# A nanobody against an Okeania metallopeptidase domain

The target is a peptidase metallopeptidase domain-containing protein from an unclassified Okeania.

Target sequence, possibly a single domain of the protein: MYDILSGYTWDDIGVTYGFNTNVPIEMREKFHKAADDITGKTRLTLTESPTPDIFIGFADTQGFLALAHYPGEFLISGDIFLSPELLQQPERYQDFVVIHEFGHALGLGHTDRQDSVMTDNLTGMGVEQMSTQLTPLDTWAIETSYRDIVG

Starting nanobody, numbered sequentially along the chain: QVQLVESGGGSVQAGGSLRLSCAASGNRPKLYSMGWFRQGPGKEREGVASINIRLGTKYYTDSVKGRFTISQDNAKNTIYLQMNSLKPEDTAMYFCAGLVNIDGEELDPEDYDYWGRGTQVTVSS

Here is the predicted structure of the unmutated complex.
Amino acid sequence: MYDILSGYTWDDIGVTYGFNTNVPIEMREKFHKAADDITGKTRLTLTESPTPDIFIGFADTQGFLALAHYPGEFLISGDIFLSPELLQQPERYQDFVVIHEFGHALGLGHTDRQDSVMTDNLTGMGVEQMSTQLTPLDTWAIETSYRDIVG
Amino acid sequence: QVQLVESGGGSVQAGGSLRLSCAASGNRPKLYSMGWFRQGPGKEREGVASINIRLGTKYYTDSVKGRFTISQDNAKNTIYLQMNSLKPEDTAMYFCAGLVNIDGEELDPEDYDYWGRGTQVTVSS
């Protein structure tokens, strides 16, 4: 599953995230839940901060529900932009999108495997079949990507 | 750490134009905003223009609105200040600065965390 391994990473296992003022509390709670899941299953620690690595905000994504940038040295690297249309989706789909975008902001690419939060293959999947927590493949991908990163 | 390097300063006659550049390097902490500040002889450092580099929102002090334009090139981690219709009152040392805290005020120099060494702009009549 080398597509899921992009090669981009943060240079620390402590990674921070934060929100633009226009992100409502309910959506922030979904990101916190995803961050807690990642922190609990991997060597990464995701913590909210007023000086975030990963900046999360609503913006016009031109038909996409969300858009994330890989870690890197560009000023916008790691940022997650959300469409207001995401709030109109079923709760589980919102949870899937949230952890999926965190995956990108941590350096994970797509996989066609449906047992991953990083799947780009939703063929035949109902909302109840979407992964909303890291799966073993996702956990392996993060641990592999960050194995040489020292905290 | 973040490092900021300005360029493009110089001398120009009133009515002229200059373009300042500021390149950022370093990967953490990430900048939330970048901006231009200036300090004239015997004066306090004041905000000129800033840009939220994540959202693209631009801020200007009143005395430069319509004459100065801030912009960014994310591929080069660089911001620019295009200064048109320059006046002798614009004479100052111009500093590039970076703000990391998302609660910081965009034109308040006390909220900025990283500073360049400055580039002189001199406008003669």
């Amino acid at each position: 599953m080398y597509d899921i391994l992009s090669g981009y990473t943060w240079d620390d296992i402590g990674v921070t995230y934060g929100f633009n003022t226009n992100v409502p509390i309910e959506m922030r709670e979904k990101f916190h839940k995803a961050a807690d899941d990642i922190t609990g299953k991997t060597r990464l620690t995701l913590t909210e901060s007023p000086t975030p690595d990963i900046f999360i905000g609503f913006a016009d994504t031109q038909g996409f529900l969300a858009l994330a940038h890989y870690p890197g040295e560009f000023l916008i690297s790691g940022d997650i932009f959300l469409s207001p249309e995401l709030l109109q989706q079923p709760e589980r789909y919102q949870d899937f999108v949230v952890i999926h975008e965190f995956g990108h902001a941590l350096g994970l690419g797509h996989t066609d495997r449906q047992d991953s939060v990083m799947t780009d293959n939703l063929t035949g999947m109902g909302v109840e079949q979407m992964s909303t927590q890291l799966t073993p493949l996702d956990t392996w991908a993060i641990e592999t990507s960050y194995r040489d990163i020292v905290g | 750490q973040v490092q900021l390097v300005e360029s493009g300063g110089g001398s120009v006659q009133a009515g002229g134009s200059l373009r300042l550049s500021c390149a950022a390097s370093g990967n953490r902490p990430k900048l939330y905003s970048m901006g231009w500040f200036r300090q004239g002889p015997g004066k306090e450092r004041e905000g000129v223009a800033s840009i939220n580099i994540r959202l693209g929102t631009k801020y200007y002090t009143d005395s430069v609105k319509g004459r100065f334009t801030i912009s960014q090139d994310n591929a080069k981690n660089t911001i620019y200040l295009q200064m048109n219709s320059l006046k002798p009152e614009d004479t100052a040392m111009y500093f590039c600065a970076g703000l990391v805290n998302i609660d910081g005020e965009e034109l308040d120099p006390e909220d900025y965390d990283y500073w360049g060494r400055g580039t002189q702009v001199t406008v003669s009549s």

Every structure and binding outcome here comes from computation, not from experiment.

## Around the target's Pro50 and Phe55

I102L, in the binder's CDR3, is predicted to weaken binding. Ile102 forms a backbone hydrogen bond with the target's Pro50 and rests against Pro50, Pro52 and Phe55. Leucine keeps all of this and also reaches Gly18 and Phe19, so lost contacts cannot explain the result. The starting design remains the reference, the best design so far.

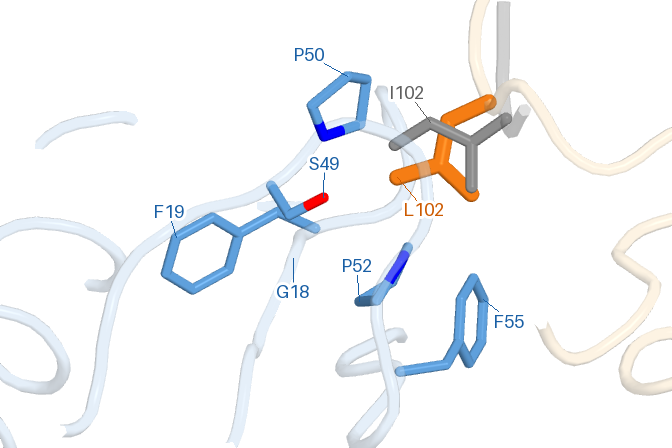
I102L near the target's Pro50, Pro52 and Phe55, with the old side chain gray, the new one orange and target residues blue. Only one of the repeated predictions is pictured each time, with dashes for its possible hydrogen bonds; the text goes by what most predictions agree on, which may be fewer bonds.

The computed effect of R54T/L55Y, in CDR2, is a large reduction in binding. The binder's Arg54 forms a salt bridge with the target's Asp79, leans on Phe55 and hydrogen-bonds to the Leu75 backbone. Threonine still hydrogen-bonds to Asp79 but has no charge. Tyrosine trades leucine's contact with the target's Phe55 for Asn20 and the stretch from Ile56 to Ala59. These new contacts apparently cannot replace the old ones.

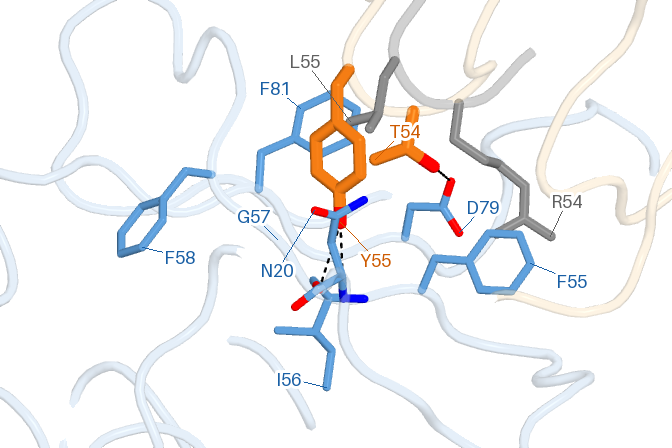
R54T/L55Y with the target's Asn20, Phe55, Asp79 and Phe81.

Calculations indicate that D103Y/E106L, in CDR3, favors complex formation. The binder's Asp103 only grazes the target's Pro50, whereas tyrosine settles against it, a common pairing of aromatic and proline rings. Position 106 makes no lasting contact either way. Removing negative charge may also help against this acidic target, though neither substitution can be credited alone. This variant becomes the reference.

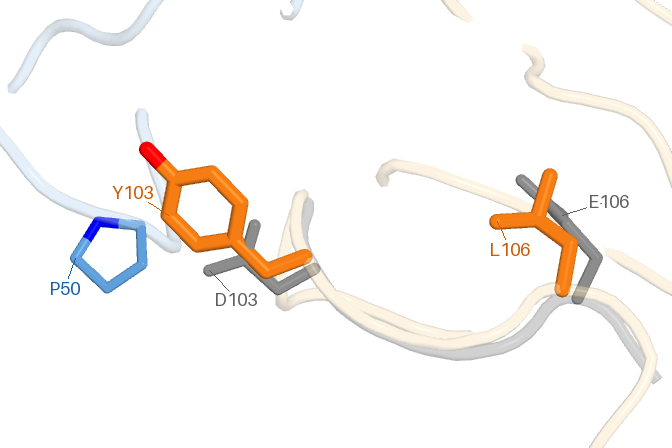
D103Y/E106L with the target's Pro50.

## The target's aspartates and their neighbors

Once R28Y/K30H is made in CDR1, the modelled interaction is severely undermined. The binder's Arg28 forms salt bridges with the target's Asp11 and Asp53. Its Lys30 pairs with Asp79 and hydrogen-bonds to the backbones of Asp53, Leu75 and Ser77. Tyrosine and the shorter, mostly neutral histidine keep none of these bonds, and the nanobody shifts position, suggesting that the positive charges help anchor it.

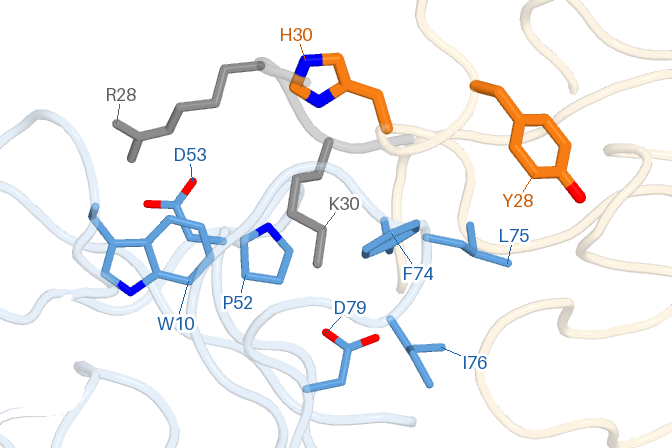
R28Y/K30H with the target's Trp10, Asp53, Leu75 and Asp79.

With K58P/V100I, predicted binding improves. The binder's position 58, in CDR2, has no persistent target contact as lysine or proline. In CDR3, isoleucine lies against the target's Thr51 just as valine does. Its extra carbon might fit more snugly, or proline might stiffen CDR2, but the contacts do not settle the matter. Both substitutions enter the reference.

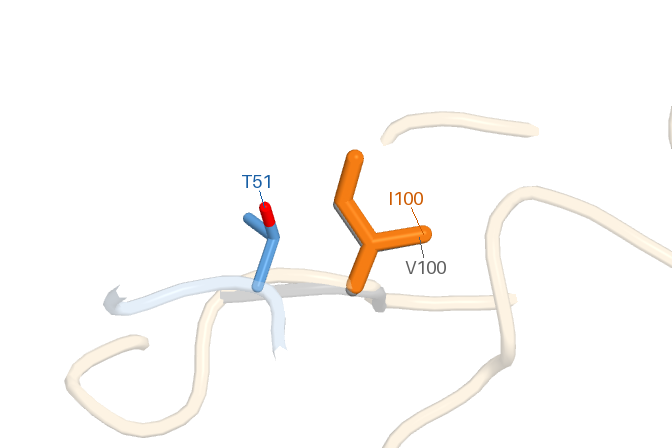
V100I beside the target's Thr51.

The R54Y/Y103F variant is expected to bind far worse. No reliable bound arrangement emerges, so its new contacts are unknown. Tyrosine cannot reproduce Arg54's salt bridge to the target's Asp79, a plausible cause, although the binder's position 103 loses its hydroxyl at the same time.

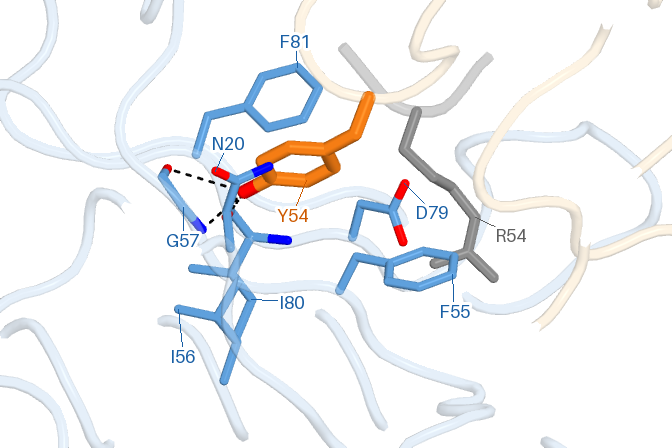
R54Y with the target's Phe55, Asp79 and Phe81.

Y32D/Y103N sharply weakens predicted binding. In the reference, the binder's Tyr32 in CDR1 meets the target's Phe55, and its Tyr103 meets Pro50. Aspartate hardly reaches Phe55, asparagine makes no stable contact, and the binder's Leu55 also comes away from Phe55. Small polar side chains seem poor partners for these nonpolar rings.

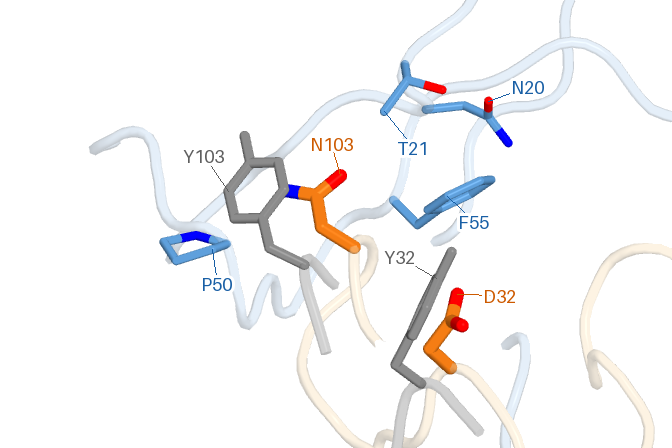
Y32D/Y103N with the target's Pro50 and Phe55.

The modelled effect of K30R is a reduction in binding. Arginine retains lysine's salt bridge to the target's Asp79 and its backbone hydrogen bonds, but loses the contact with Trp10. Positive charge alone is evidently not enough, and lysine's compact tip may fit this site better than a broad guanidinium group.

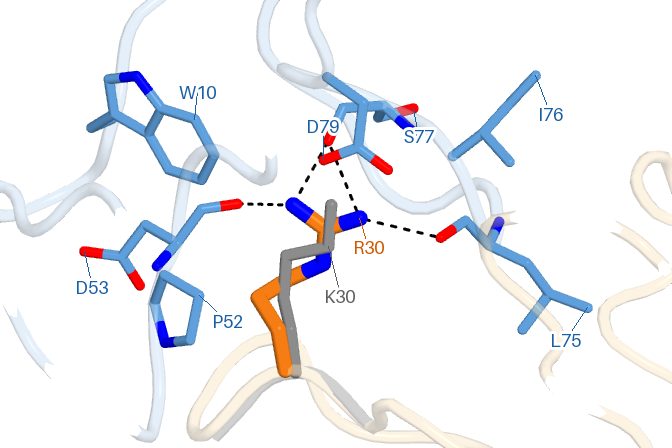
K30R among the target's Trp10, Asp53, Leu75, Ser77 and Asp79.

Calculations indicate that Y32H/Y103V strongly disfavors complex formation. Histidine still meets the target's Phe55, though with a smaller, more polar ring, while valine loses hold of Pro50. As with Y32D/Y103N, both binder tyrosines go together, so the cost cannot be divided between them.

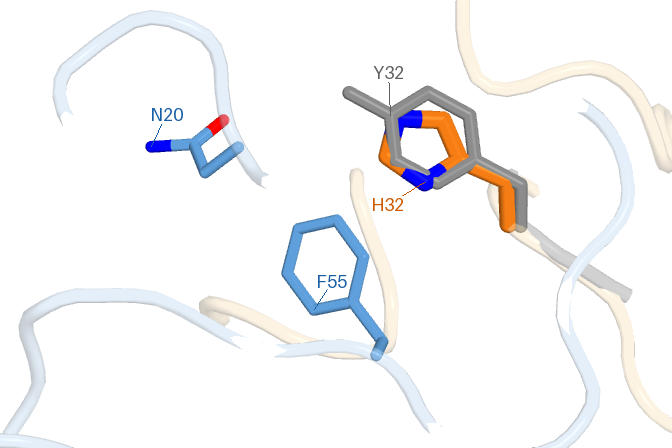
Y32H with the target's Asn20 and Phe55.

With R28Y/N101F in place, the predicted interaction is badly undermined. Phenylalanine turns Asn101's glancing contact with the target's Pro50 into a closer one. Tyrosine, however, gives up Arg28's salt bridges to Asp11 and Asp53 and its hydrogen bond to the Gly14 backbone. The binder's Lys30 remains this time, which strengthens the inference that Arg28 matters in its own right.

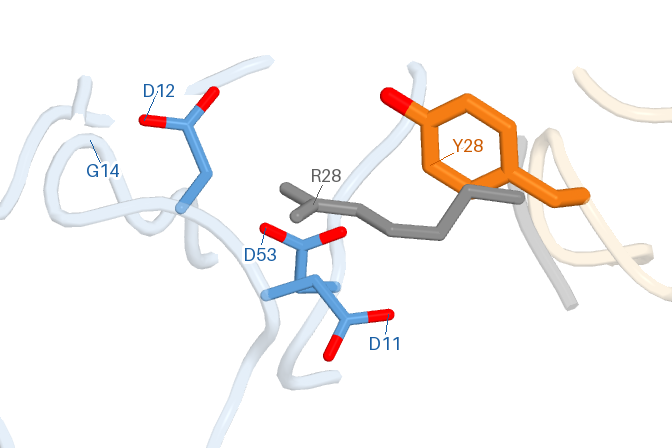
R28Y near the target's Asp11, Gly14 and Asp53.

For N101D/I102L, computed binding worsens greatly. The binder's position 101 only brushes the target's Pro50 and Thr51 before and after, while leucine keeps the backbone bond to Pro50 but loses Phe55. I102L was already unfavorable alone in the starting design, and a new negative charge near an acidic surface may add to the cost.

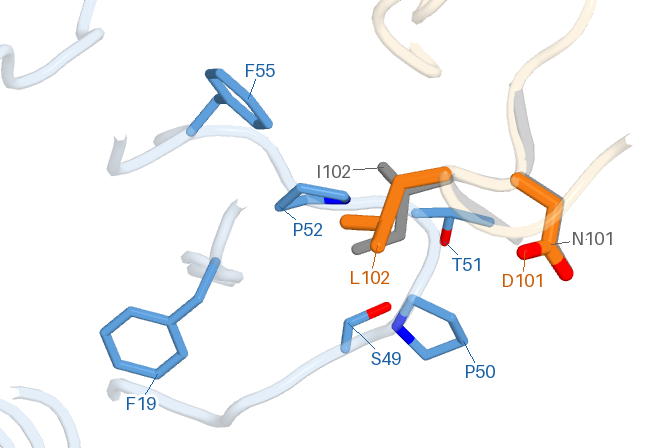
N101D/I102L with the target's Pro50, Thr51, Pro52 and Phe55.

## CDR2 at the target's Leu75

The I53L variant is predicted to bind worse. Both side chains touch the target's Leu75, but the binder's framework residue Asn77 loses its hydrogen bonds to the Glu73 and Leu75 backbones. Moving the side chain's branch point outward may nudge this target loop away from the framework.

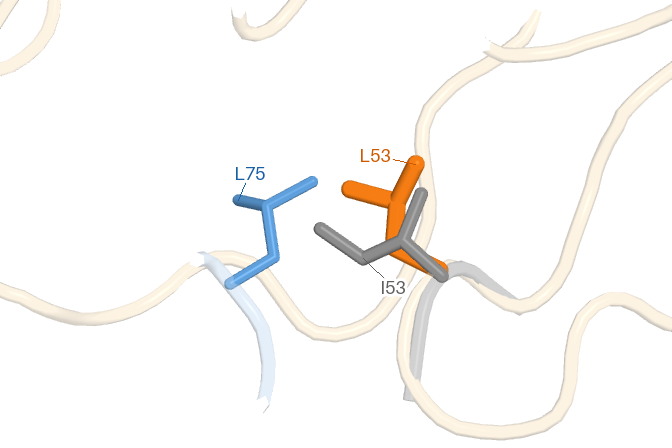
I53L beside the target's Leu75.

I53V strengthens modelled binding. Valine keeps the contact with the target's Leu75, and the binder's Leu31 now joins it there. Valine branches at the beta carbon like isoleucine but is one carbon smaller, which may let the loops sit closer. This variant becomes the reference.

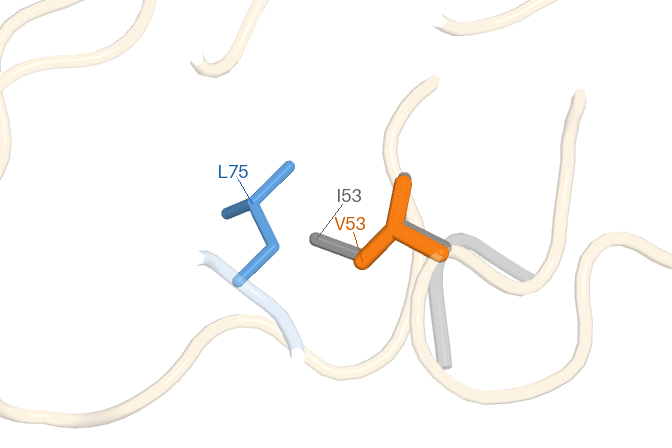
I53V beside the target's Leu75.

The predicted effect of V53F is a steep reduction in binding. Phenylalanine still touches the target's Leu75, as the binder's Lys30 now does, so the contacts offer no obvious explanation. Together with the leucine and isoleucine results, this suggests a tight space that suits a small, beta-branched residue.

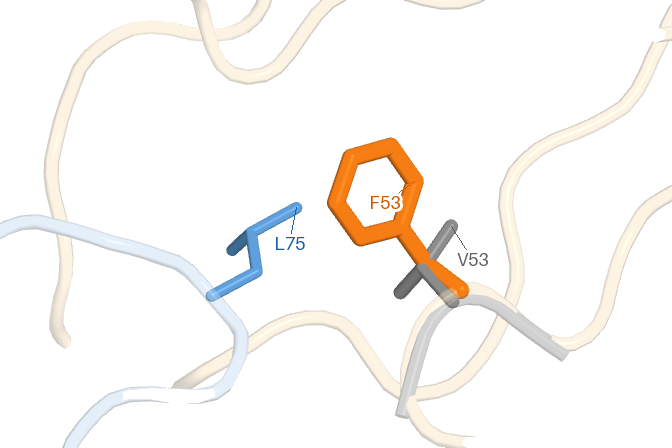
V53F beside the target's Leu75.

## CDR3 along the target's Pro50 and Thr51

Calculations indicate that I100V/N101R disfavors complex formation. Valine still meets the target's Thr51, and arginine, like asparagine, only skims Pro50 and Thr51. The binder's Tyr103 leaves Pro50 for Phe19 and Thr21, and its Leu31 loses Leu75. The added positive charge finds no salt bridge, and the rearrangement may be what costs.

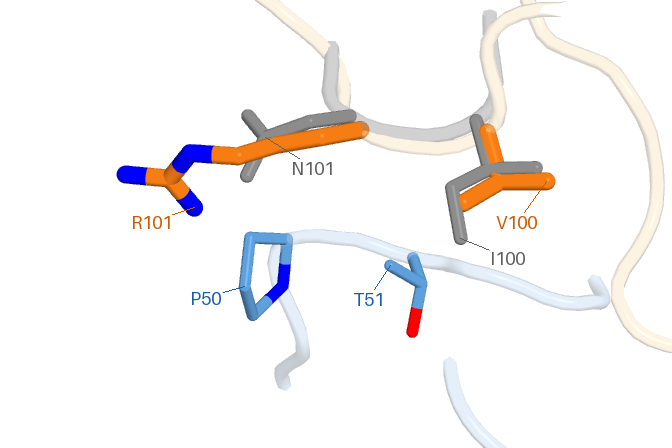
I100V/N101R with the target's Pro50 and Thr51.

Once I100V/I102F is made, the interaction is expected to weaken. Valine keeps the target's Thr51, and phenylalanine adds Gly18 and Ser49 to isoleucine's contacts. Elsewhere, the binder's Leu31 and Arg54 both let go of the target's Leu75. A larger ring might disturb the overall fit, but the return to valine could also be responsible.

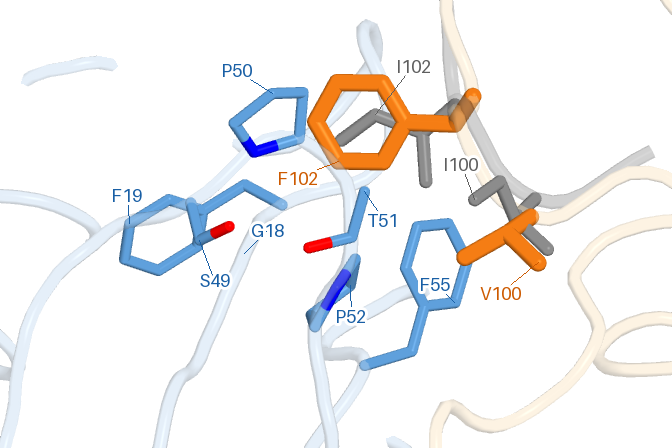
I100V/I102F with the target's Gly18, Ser49, Pro50, Thr51 and Phe55.

## The whole interface

The best design carries I53V/K58P/V100I/D103Y/E106L. It is predicted to bind far better than the starting nanobody, with a confidently modelled interface.

Final sequence: QVQLVESGGGSVQAGGSLRLSCAASGNRPKLYSMGWFRQGPGKEREGVASINVRLGTPYYTDSVKGRFTISQDNAKNTIYLQMNSLKPEDTAMYFCAGLINIYGELLDPEDYDYWGRGTQVTVSS

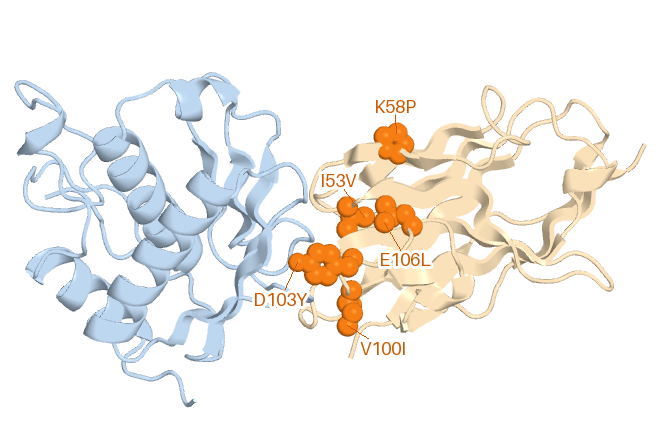
The final complex, with the target pale blue, the binder pale orange and side chains that differ from the start shown as orange spheres.

The predictions favor positive side chains facing the target's aspartates: binder Arg28 at Asp11 and Asp53, and Lys30 and Arg54 at Asp79. At position 30, lysine is preferred even over arginine.

Around these charges, they favor well-fitted nonpolar contacts. The binder's Tyr32, Leu55 and Ile102 cover the target's Phe55, and its small Val53 meets Leu75 alongside Leu31, while framework Asn77 holds that loop's backbone. In CDR3, Ile100 lies against the target's Thr51 and Tyr103 against Pro50, although each arrived with a second substitution outside the interface.

The predictions argue against removing those positive charges, replacing the two tyrosines with smaller residues, or putting leucine or phenylalanine at binder positions 53 and 102. On this target, touching more residues does not by itself improve predicted binding.